The starting design was a 66-residue minibinder that laid its helix against a helix of the target and paired its fourth strand with a target strand. The target was an aspartate kinase from Oscillospiraceae, possibly a single domain of the enzyme. All structures and binding outcomes here were computational predictions, and none was measured.

Target sequence: MIKTITDIEFFPEVAIVTLNNIPNTPSSIANILSVIAENGISIDMISQTEPYKDKINLSFTLSQDDLSEVIGLTGKFKSLAPSIKADINGNNTKILLSGDGMRSESGVAAELFSLFAKENIRVKLITTAETEISCLIDIKDVEAAKKILL

Starting binder sequence: ERRYRFIFSGRVSRRFRRLLRRIIDALERLDGDDVTIYIRRDDERNTYYIRFEFADGFVIYLEVSA

Backbone model:
């Protein structure tokens, strides 16, 4: 039971972009994000992996409406670092779970993932803040997620 | 000037064709080599898998739930 959550919002039509094999230098991420911003694309969730063999992977989400534009930008990403490979996944839904009580209660994320596991719902990306959890799931799992969360 | 070759496996919906057209329009803004676009529909997962293979060896993988 997720009792400390007071608000749950579903944001459909979200795409996730993962850029793999980015050279592990401070300018690499900065240059990639600058290209995205210069082209007027708003990103939401963002995650970077710990460096492995001097390479990093960067995942970020954006509106499905911007998917085609970001695919068009992959040439610029390649120019920044020829080793980069792009994996793009469309038609996702972000679930934003929030509540002030999360600040003081442990185990909210564990309970949430236990509920998702019962319905075999895979989470593609998770980000957390003091009073918020954001999860990205495939559109095919949205109705199951609504049943367990609403 | 860029040459597009399409290789389809499975049915392609009207919604997906609109997405593909928007991707092609975005790619036209790039100078670059010919691209081969492999498209496969997995009916059980209701998902399209797309692989863009550019002549210079660059590859983009795209997966979109239908």
């Amino acid at each position: 039971m997720i009792k400390t959550i007071t608000d749950i919002e579903f944001f459909p039509e979200v795409a996730i972009v993962t850029l793999n094999n980015i050279p592990n230098t401070p300018s690499s991420i900065a240059n990639i994000l600058s290209v995205i911003a210069e082209n007027g694309i708003s990103i939401d969730m963002i995650s970077q992996t710990e460096p492995y063999k001097d390479k990093i992977n960067l995942s970020f989400t954006l509106s499905q409406d911007d998917l085609s534009e970001v695919i068009g930008l992959t040439g610029k990403f390649k120019s920044l670092a020829p080793s980069i490979k792009a994996d793009i996944n469309g038609n996702n839904t972000k679930i934003l779970l929030s509540g002030d009580g999360m600040r003081s209660e442990s185990g909210v994320a564990a309970e949430l993932f236990s509920l998702f596991a019962k319905e075999n719902i895979r989470v593609k990306l998770i980000t957390t803040a003091e009073t918020e959890i954001s999860c990205l799931i495939d559109i095919k799992d949205v109705e199951a997620a609504k049943k367990i969360l609403l | 000037e860029r040459r597009y070759r399409f290789i389809f496996s499975g049915r392609v919906s009207r919604r997906f064709r609109r997405l593909l057209r928007r991707i092609i329009d975005a790619l036209e803004r790039l100078d670059g080599d010919d691209v081969t676009i492999y498209i496969r529909r997995d009916d059980e997962r209701n998902t399209y898998y797309i692989r863009f293979e550019f002549a210079d060896g660059f590859v983009i993988y795209l997966e979109v739930s239908a």

Binder Y61 and E63 made backbone hydrogen bonds to target A86, I88 and G90, while S65 bonded to target N91 and D138. From the same strand, F58, I60 and L62 covered target T74, K78, L67 and I88. Binder I23 and L30 rested on the target helix at S68, I71 and G72, and salt bridges joined binder R29 to target E69 and binder D56 to target K78.

The first step, L19V, was predicted to diminish binding. In the binder's helix, L19 had only grazed target Q64 and L67, yet the shorter, branched valine left no reliable model of the complex. So faint a contact did not explain the result, though valine's poorer fit to helices may have contributed.

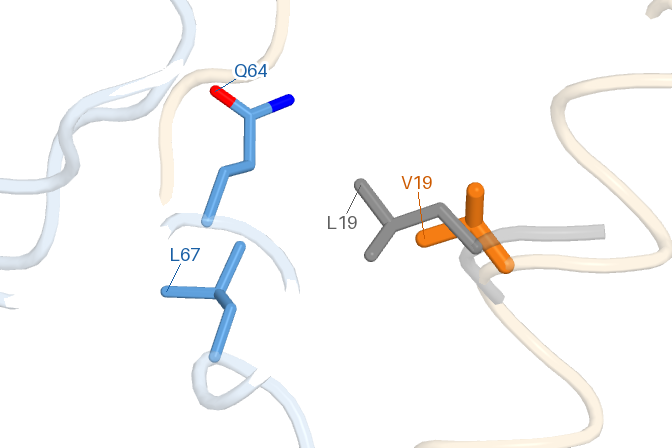
L19V beside target Q64 and L67, with the old side chain gray, the new one orange and target residues blue. Only one of the repeated predictions is pictured each time, with dashes for its possible hydrogen bonds; a bond that most other predictions lack is treated as absent in the text.

L27I+F58Y+Y61L ranked worse than the starting design. Binder L27 had brushed target I71 and G72, F58 had lain over T74 and K78, and Y61 had leaned on D87. The variant could not be placed with confidence, and no single substitution could be blamed.

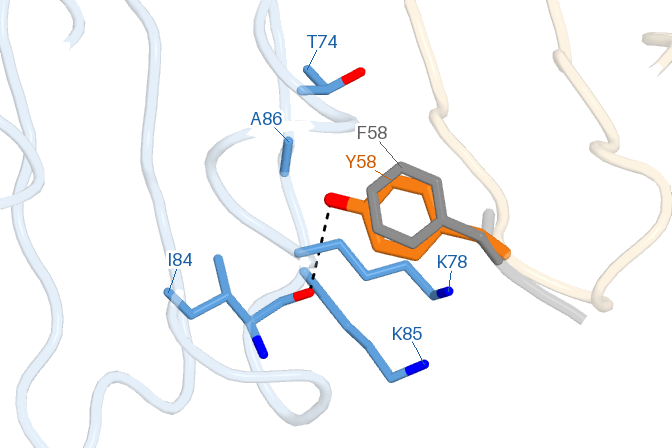
F58Y with target T74, K78 and I84.

With A26H+F58W+S65Y, predicted affinity was lower, and the binding mode was again uncertain. All three substitutions added bulk: facing the target helix at 26, over target T74 and K78 at 58, and where the small serine had bonded to target D138 at 65. Crowding at any of these sites was plausible.

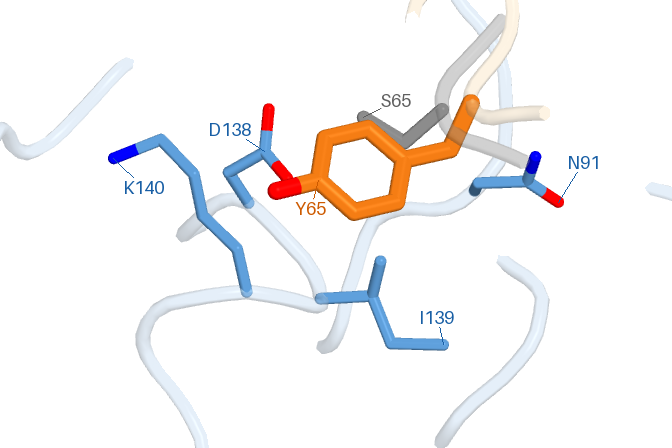
S65Y near target N91, D138 and K140.

I60Y was strongly disfavored by the calculation. The isoleucine, in the binder's pairing strand, had sat against target T74, and tyrosine gave no dependable pose. A large ring with a hydroxyl probably could not fit between that strand and the target helix.

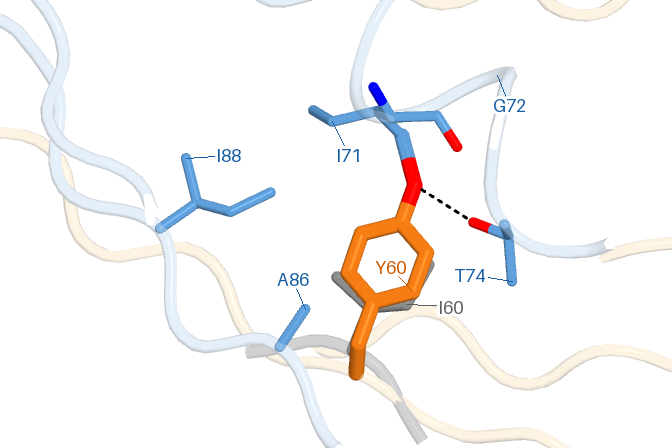
I60Y among target I71, T74, A86 and I88.

Y61R left predicted binding about the same. Arginine kept the backbone bonds to target A86 and I88 but gave up the ring's contact with D87, while binder E63 gained a hydrogen bond to target N89. Strand pairing uses main-chain atoms, which may explain the tolerance.

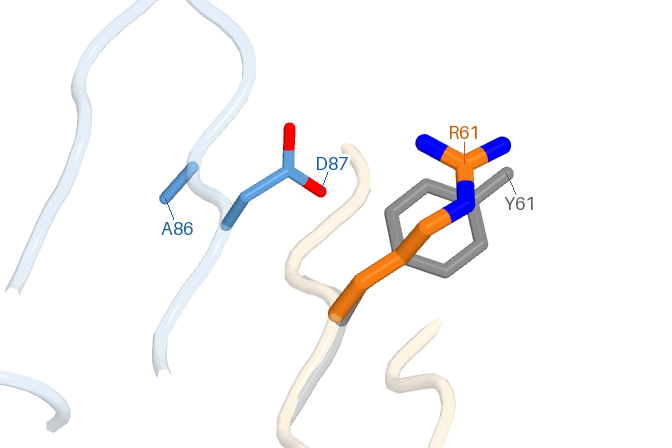
Y61R next to target A86 and D87.

L30H was predicted to boost binding greatly and became the running best. In the loop after the binder's helix, leucine had rested on target G72. Histidine held that contact, extended it to L73 and formed a hydrogen bond with E69. Its flat, polar ring seemed well suited to a helix surface left open by glycine and bordered by a carboxylate.

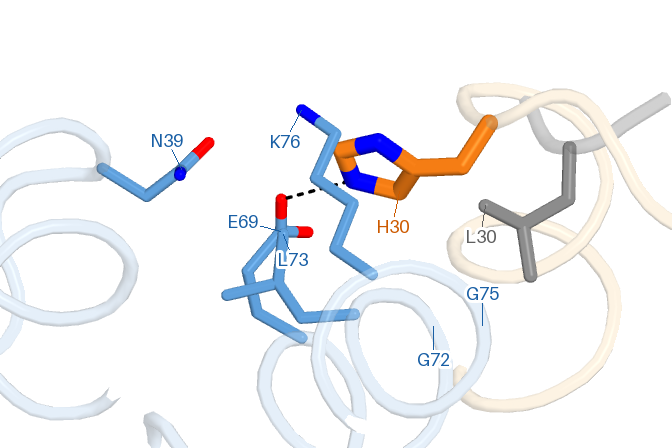
L30H with target E69, G72 and L73.

Adding F54Y to this design made little difference to its rank. Binder F54, in the third strand, had no lasting contact with the target, and the tyrosine just reached target K78. Binder D33 gained a salt bridge to K78 and L62 met target I71, but A26 slipped off target S68. The substitution was not kept.

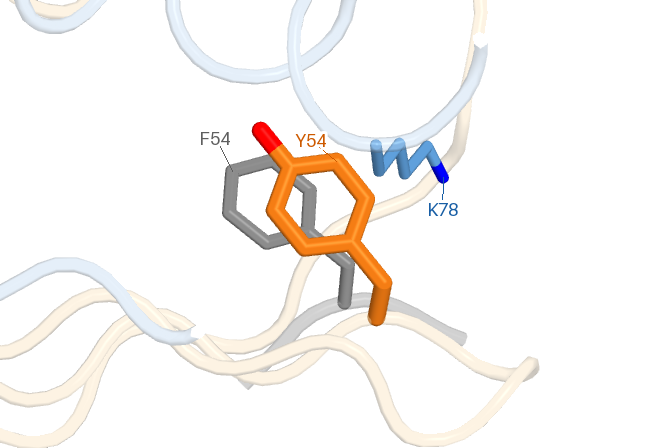
F54Y and target K78.

After A26G+D56E+F58Y, the modelled interaction got much weaker. Glycine lost the snug contact that A26 had made with target S68, and the longer glutamate at 56 failed to keep the salt bridge to target K78. Y58 still covered T74 and K78, while binder L62 came away from target L67. These losses, or glycine's tendency to loosen a helix, could have been responsible.

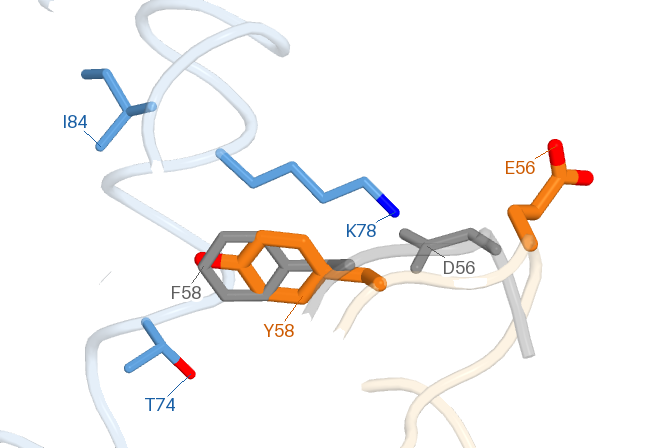
F58Y and D56E near target T74, K78 and I84.

V64I ranked level with the running best. Near the end of the pairing strand, both side chains lay against the target loop at G90 and N91, so the extra carbon found no new partner.

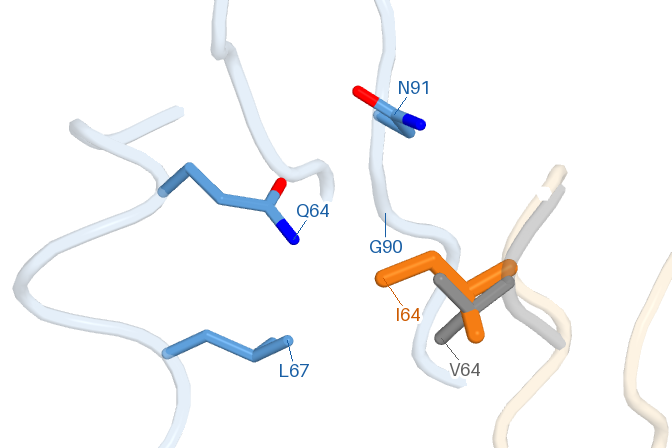
V64I beside target G90 and N91.

For H30W, predicted affinity was lower. Tryptophan stayed on target G72, bonded to its backbone and reached G75, but lost histidine's hydrogen bond to E69 and its contact with L73. Leucine had lacked those same two interactions, which suggested that they mattered more than ring size or greasiness.

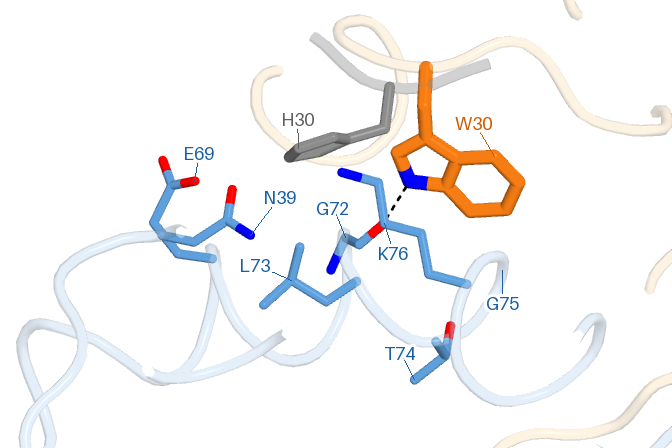
H30W with target E69, G72, L73 and G75.

L19K+D56Y+F58Y ranked far worse. K19 only skimmed target Q64 and S68, Y56 had no charge to pair with target K78, and Y58 kept K78 but left T74. Farther off, binder R45 and T47 lost their hydrogen bonds to target K140, and V64 left target G90. New contacts from binder L62 and E63 evidently did not compensate, and the damage could not be assigned to one substitution.

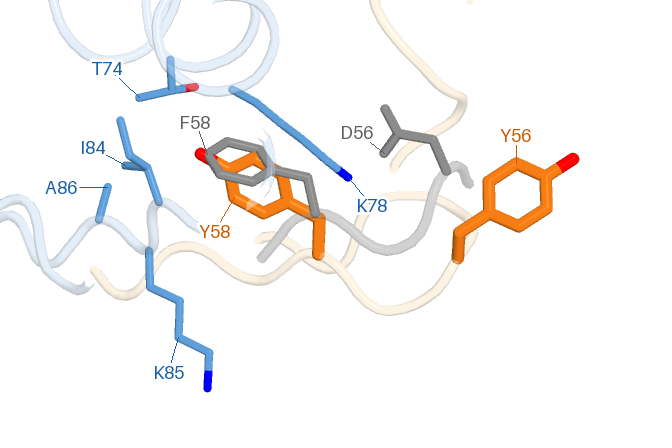
F58Y and D56Y near target T74, K78 and I84.

Y61R, now made alongside H30, produced no clear change in the modelled interaction. The backbone pairing held, and this time the arginine formed a salt bridge with target D87. An exposed charge pair often gains little over contact with water, which may be why it brought no benefit.

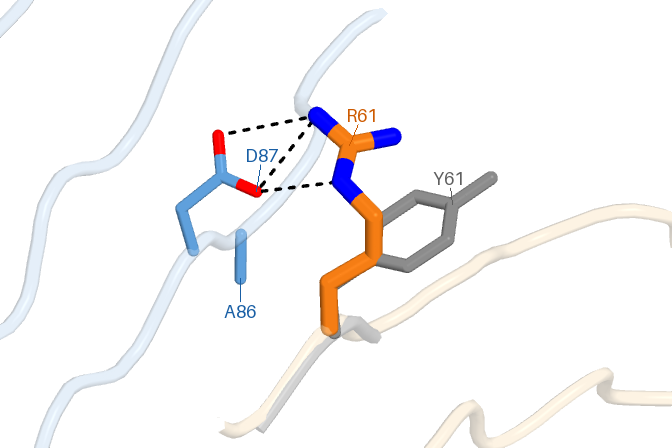
Y61R with target A86 and D87.

I60V was favored by the calculation and became the running best. Isoleucine had by now been touching target T74, A86 and I88. Valine kept the first two and let go of I88, while neighboring binder L62 gained contact with target I71. Together with the tyrosine result, this suggested a tight space in which a smaller, strand-friendly side chain let the surfaces settle together.

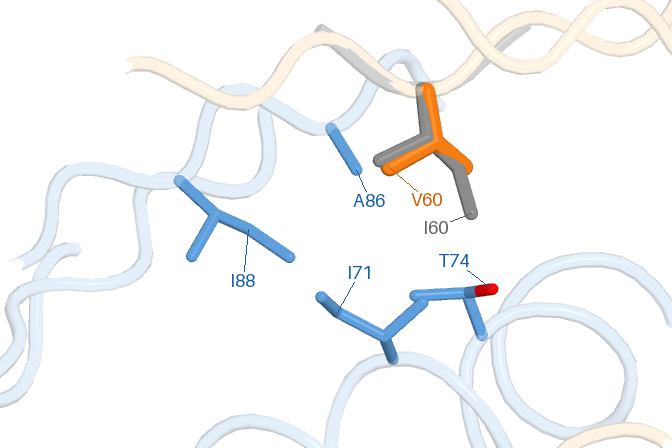
I60V among target I71, T74, A86 and I88.

On the V60 design, Y61R ranked about the same and was set aside. The backbone bonds to target A86 and I88 persisted, the tyrosine's contact with D87 went, and no salt bridge replaced it.

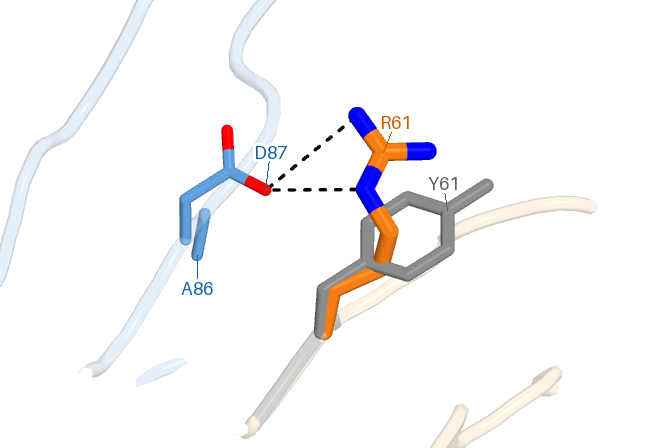
Y61R beside target A86 and D87.

F54Y, also repeated on the V60 design, was predicted to diminish binding. The tyrosine now brushed target T74, where phenylalanine had made no regular contact, and binder L27 settled onto target G72. These contacts did not account for the drop, but a substitution that had been neutral earlier could clearly become costly in a different background.

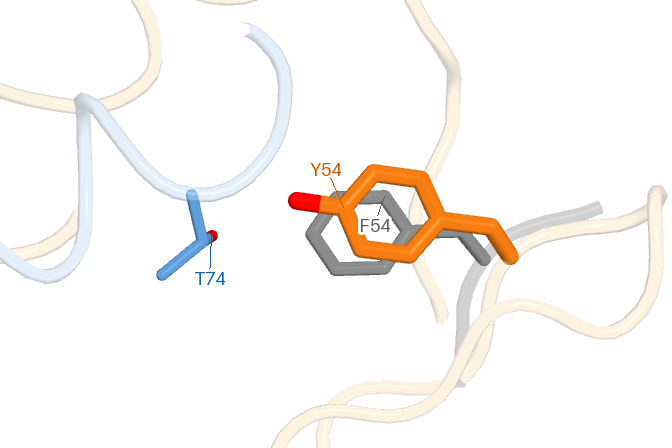
F54Y and target T74.

R29I+L62I+S65E made the modelled interaction much weaker, and no trustworthy pose emerged. The substitutions removed the arginine that paired with target E69, reshaped the leucine nestled among target L67, I71 and I88, and replaced the serine bonded to target D138 with a potentially repulsive acid. Any of the three might have been enough.

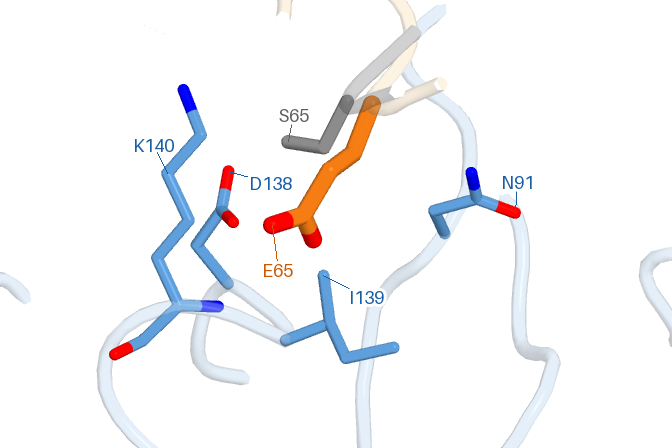
S65E, with the variant laid onto the earlier design's pose, near target N91, D138 and K140.

With Y4F+Y61R+E63Q, predicted affinity was higher, and all three were carried into the running best. Position 4, in the binder's first strand, stayed clear of the target. R61 kept the backbone pairing without the contact to target D87. Q63 kept its backbone bonds to target I88 and G90 and also lay against N89, while binder L27 met target G72. Removing a negative charge near the acidic D87 may have helped. Y61R alone had been neutral, but the contributions of the three were not separated.

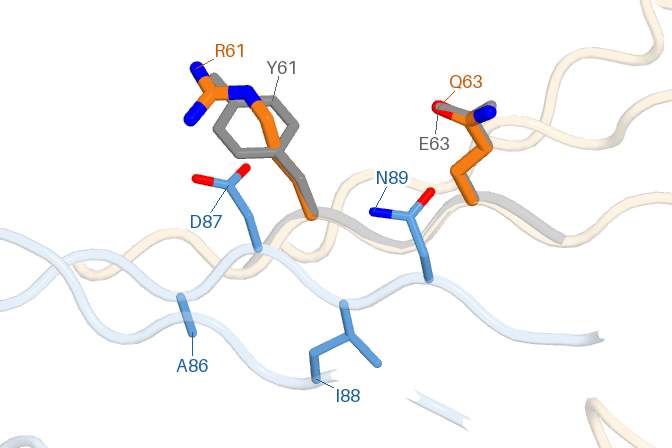
Y61R and E63Q along target A86, D87, I88 and N89.

The calculation disfavored F6T+R21E+F54Y. Neither position 6 nor position 21 engaged the target before or after, and Y54 lightly touched target T74 and K78. Binder D33 gained a salt bridge to K78, but F58 lost target I84. F54Y had already ranked worse alone, and exchanging phenylalanine for threonine might also have unsettled the binder's own fold.

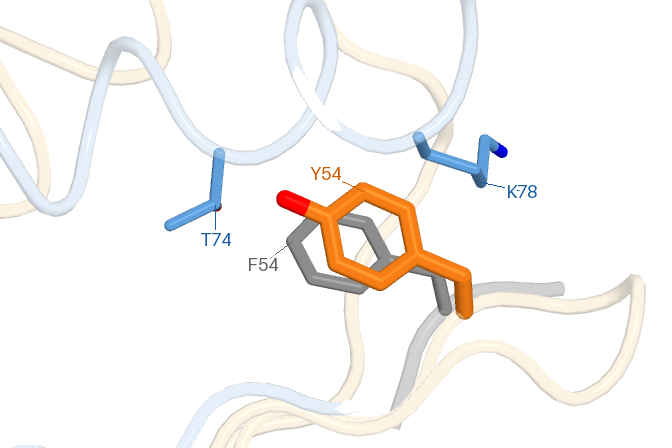
F54Y near target T74 and K78.

Q63L left predicted affinity essentially unchanged and was not kept. Leucine made the same backbone bonds to target I88 and G90 and lay against N89 as glutamine had, so the amide group appeared dispensable.

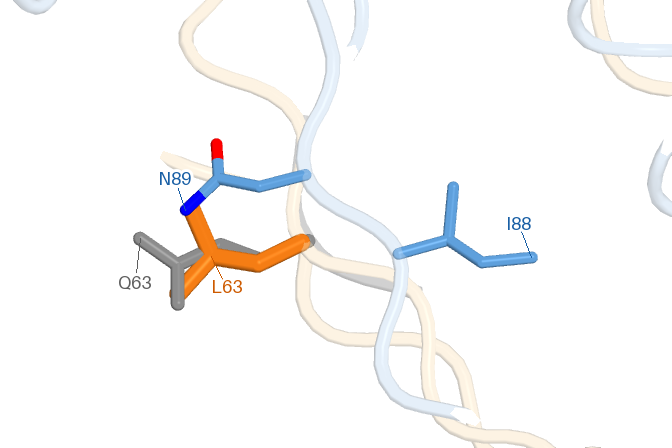
Q63L with target I88 and N89.

The best design overall carried Y4F+L30H+I60V+Y61R+E63Q. It ranked far better than the start, and its interface was predicted with confidence.

Final binder sequence: ERRFRFIFSGRVSRRFRRLLRRIIDALERHDGDDVTIYIRRDDERNTYYIRFEFADGFVVRLQVSA

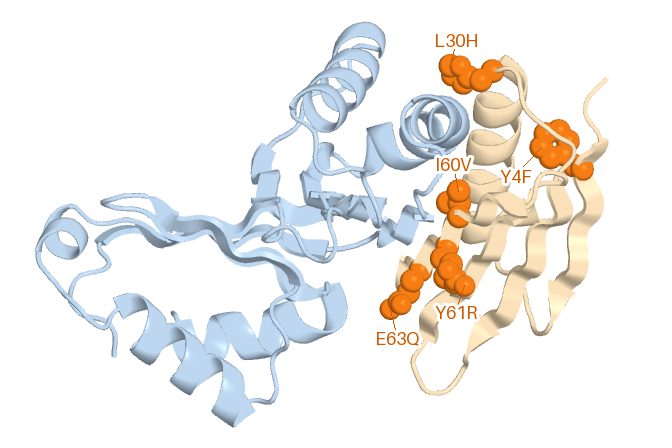
The final complex, with the target pale blue, the binder pale orange and the side chains that differ from the start shown as orange spheres.

The predictions favored a binder that paired a strand with target A86 to G90 while covering the adjoining helix. Binder positions 61 and 63 carried the pairing through their backbones and allowed some choice: tyrosine or arginine at 61, and glutamine or leucine at 63. Position 60 did best with a small, branched hydrophobic residue against target T74 and A86, and position 64 accepted valine or isoleucine. On the helix side, the clearest preference was histidine at 30, covering target G72 and L73 and bonding to E69.

The best model also retained hydrophobic contacts from binder L19, I23, A26, L27, F52, F58 and L62, and polar links from R22 to target D65, R29 to E69, D56 to K78, S65 to N91 and D138, and R45 and T47 to K140. Variants that altered 26, 27, 29, 56, 58, 62 or 65 all ranked worse, but always carried several substitutions, so the case for each residue was indirect. Single substitutions argued against tyrosine at 60 most strongly, and also against valine at 19, tryptophan in place of H30 and, once V60 was present, tyrosine at 54.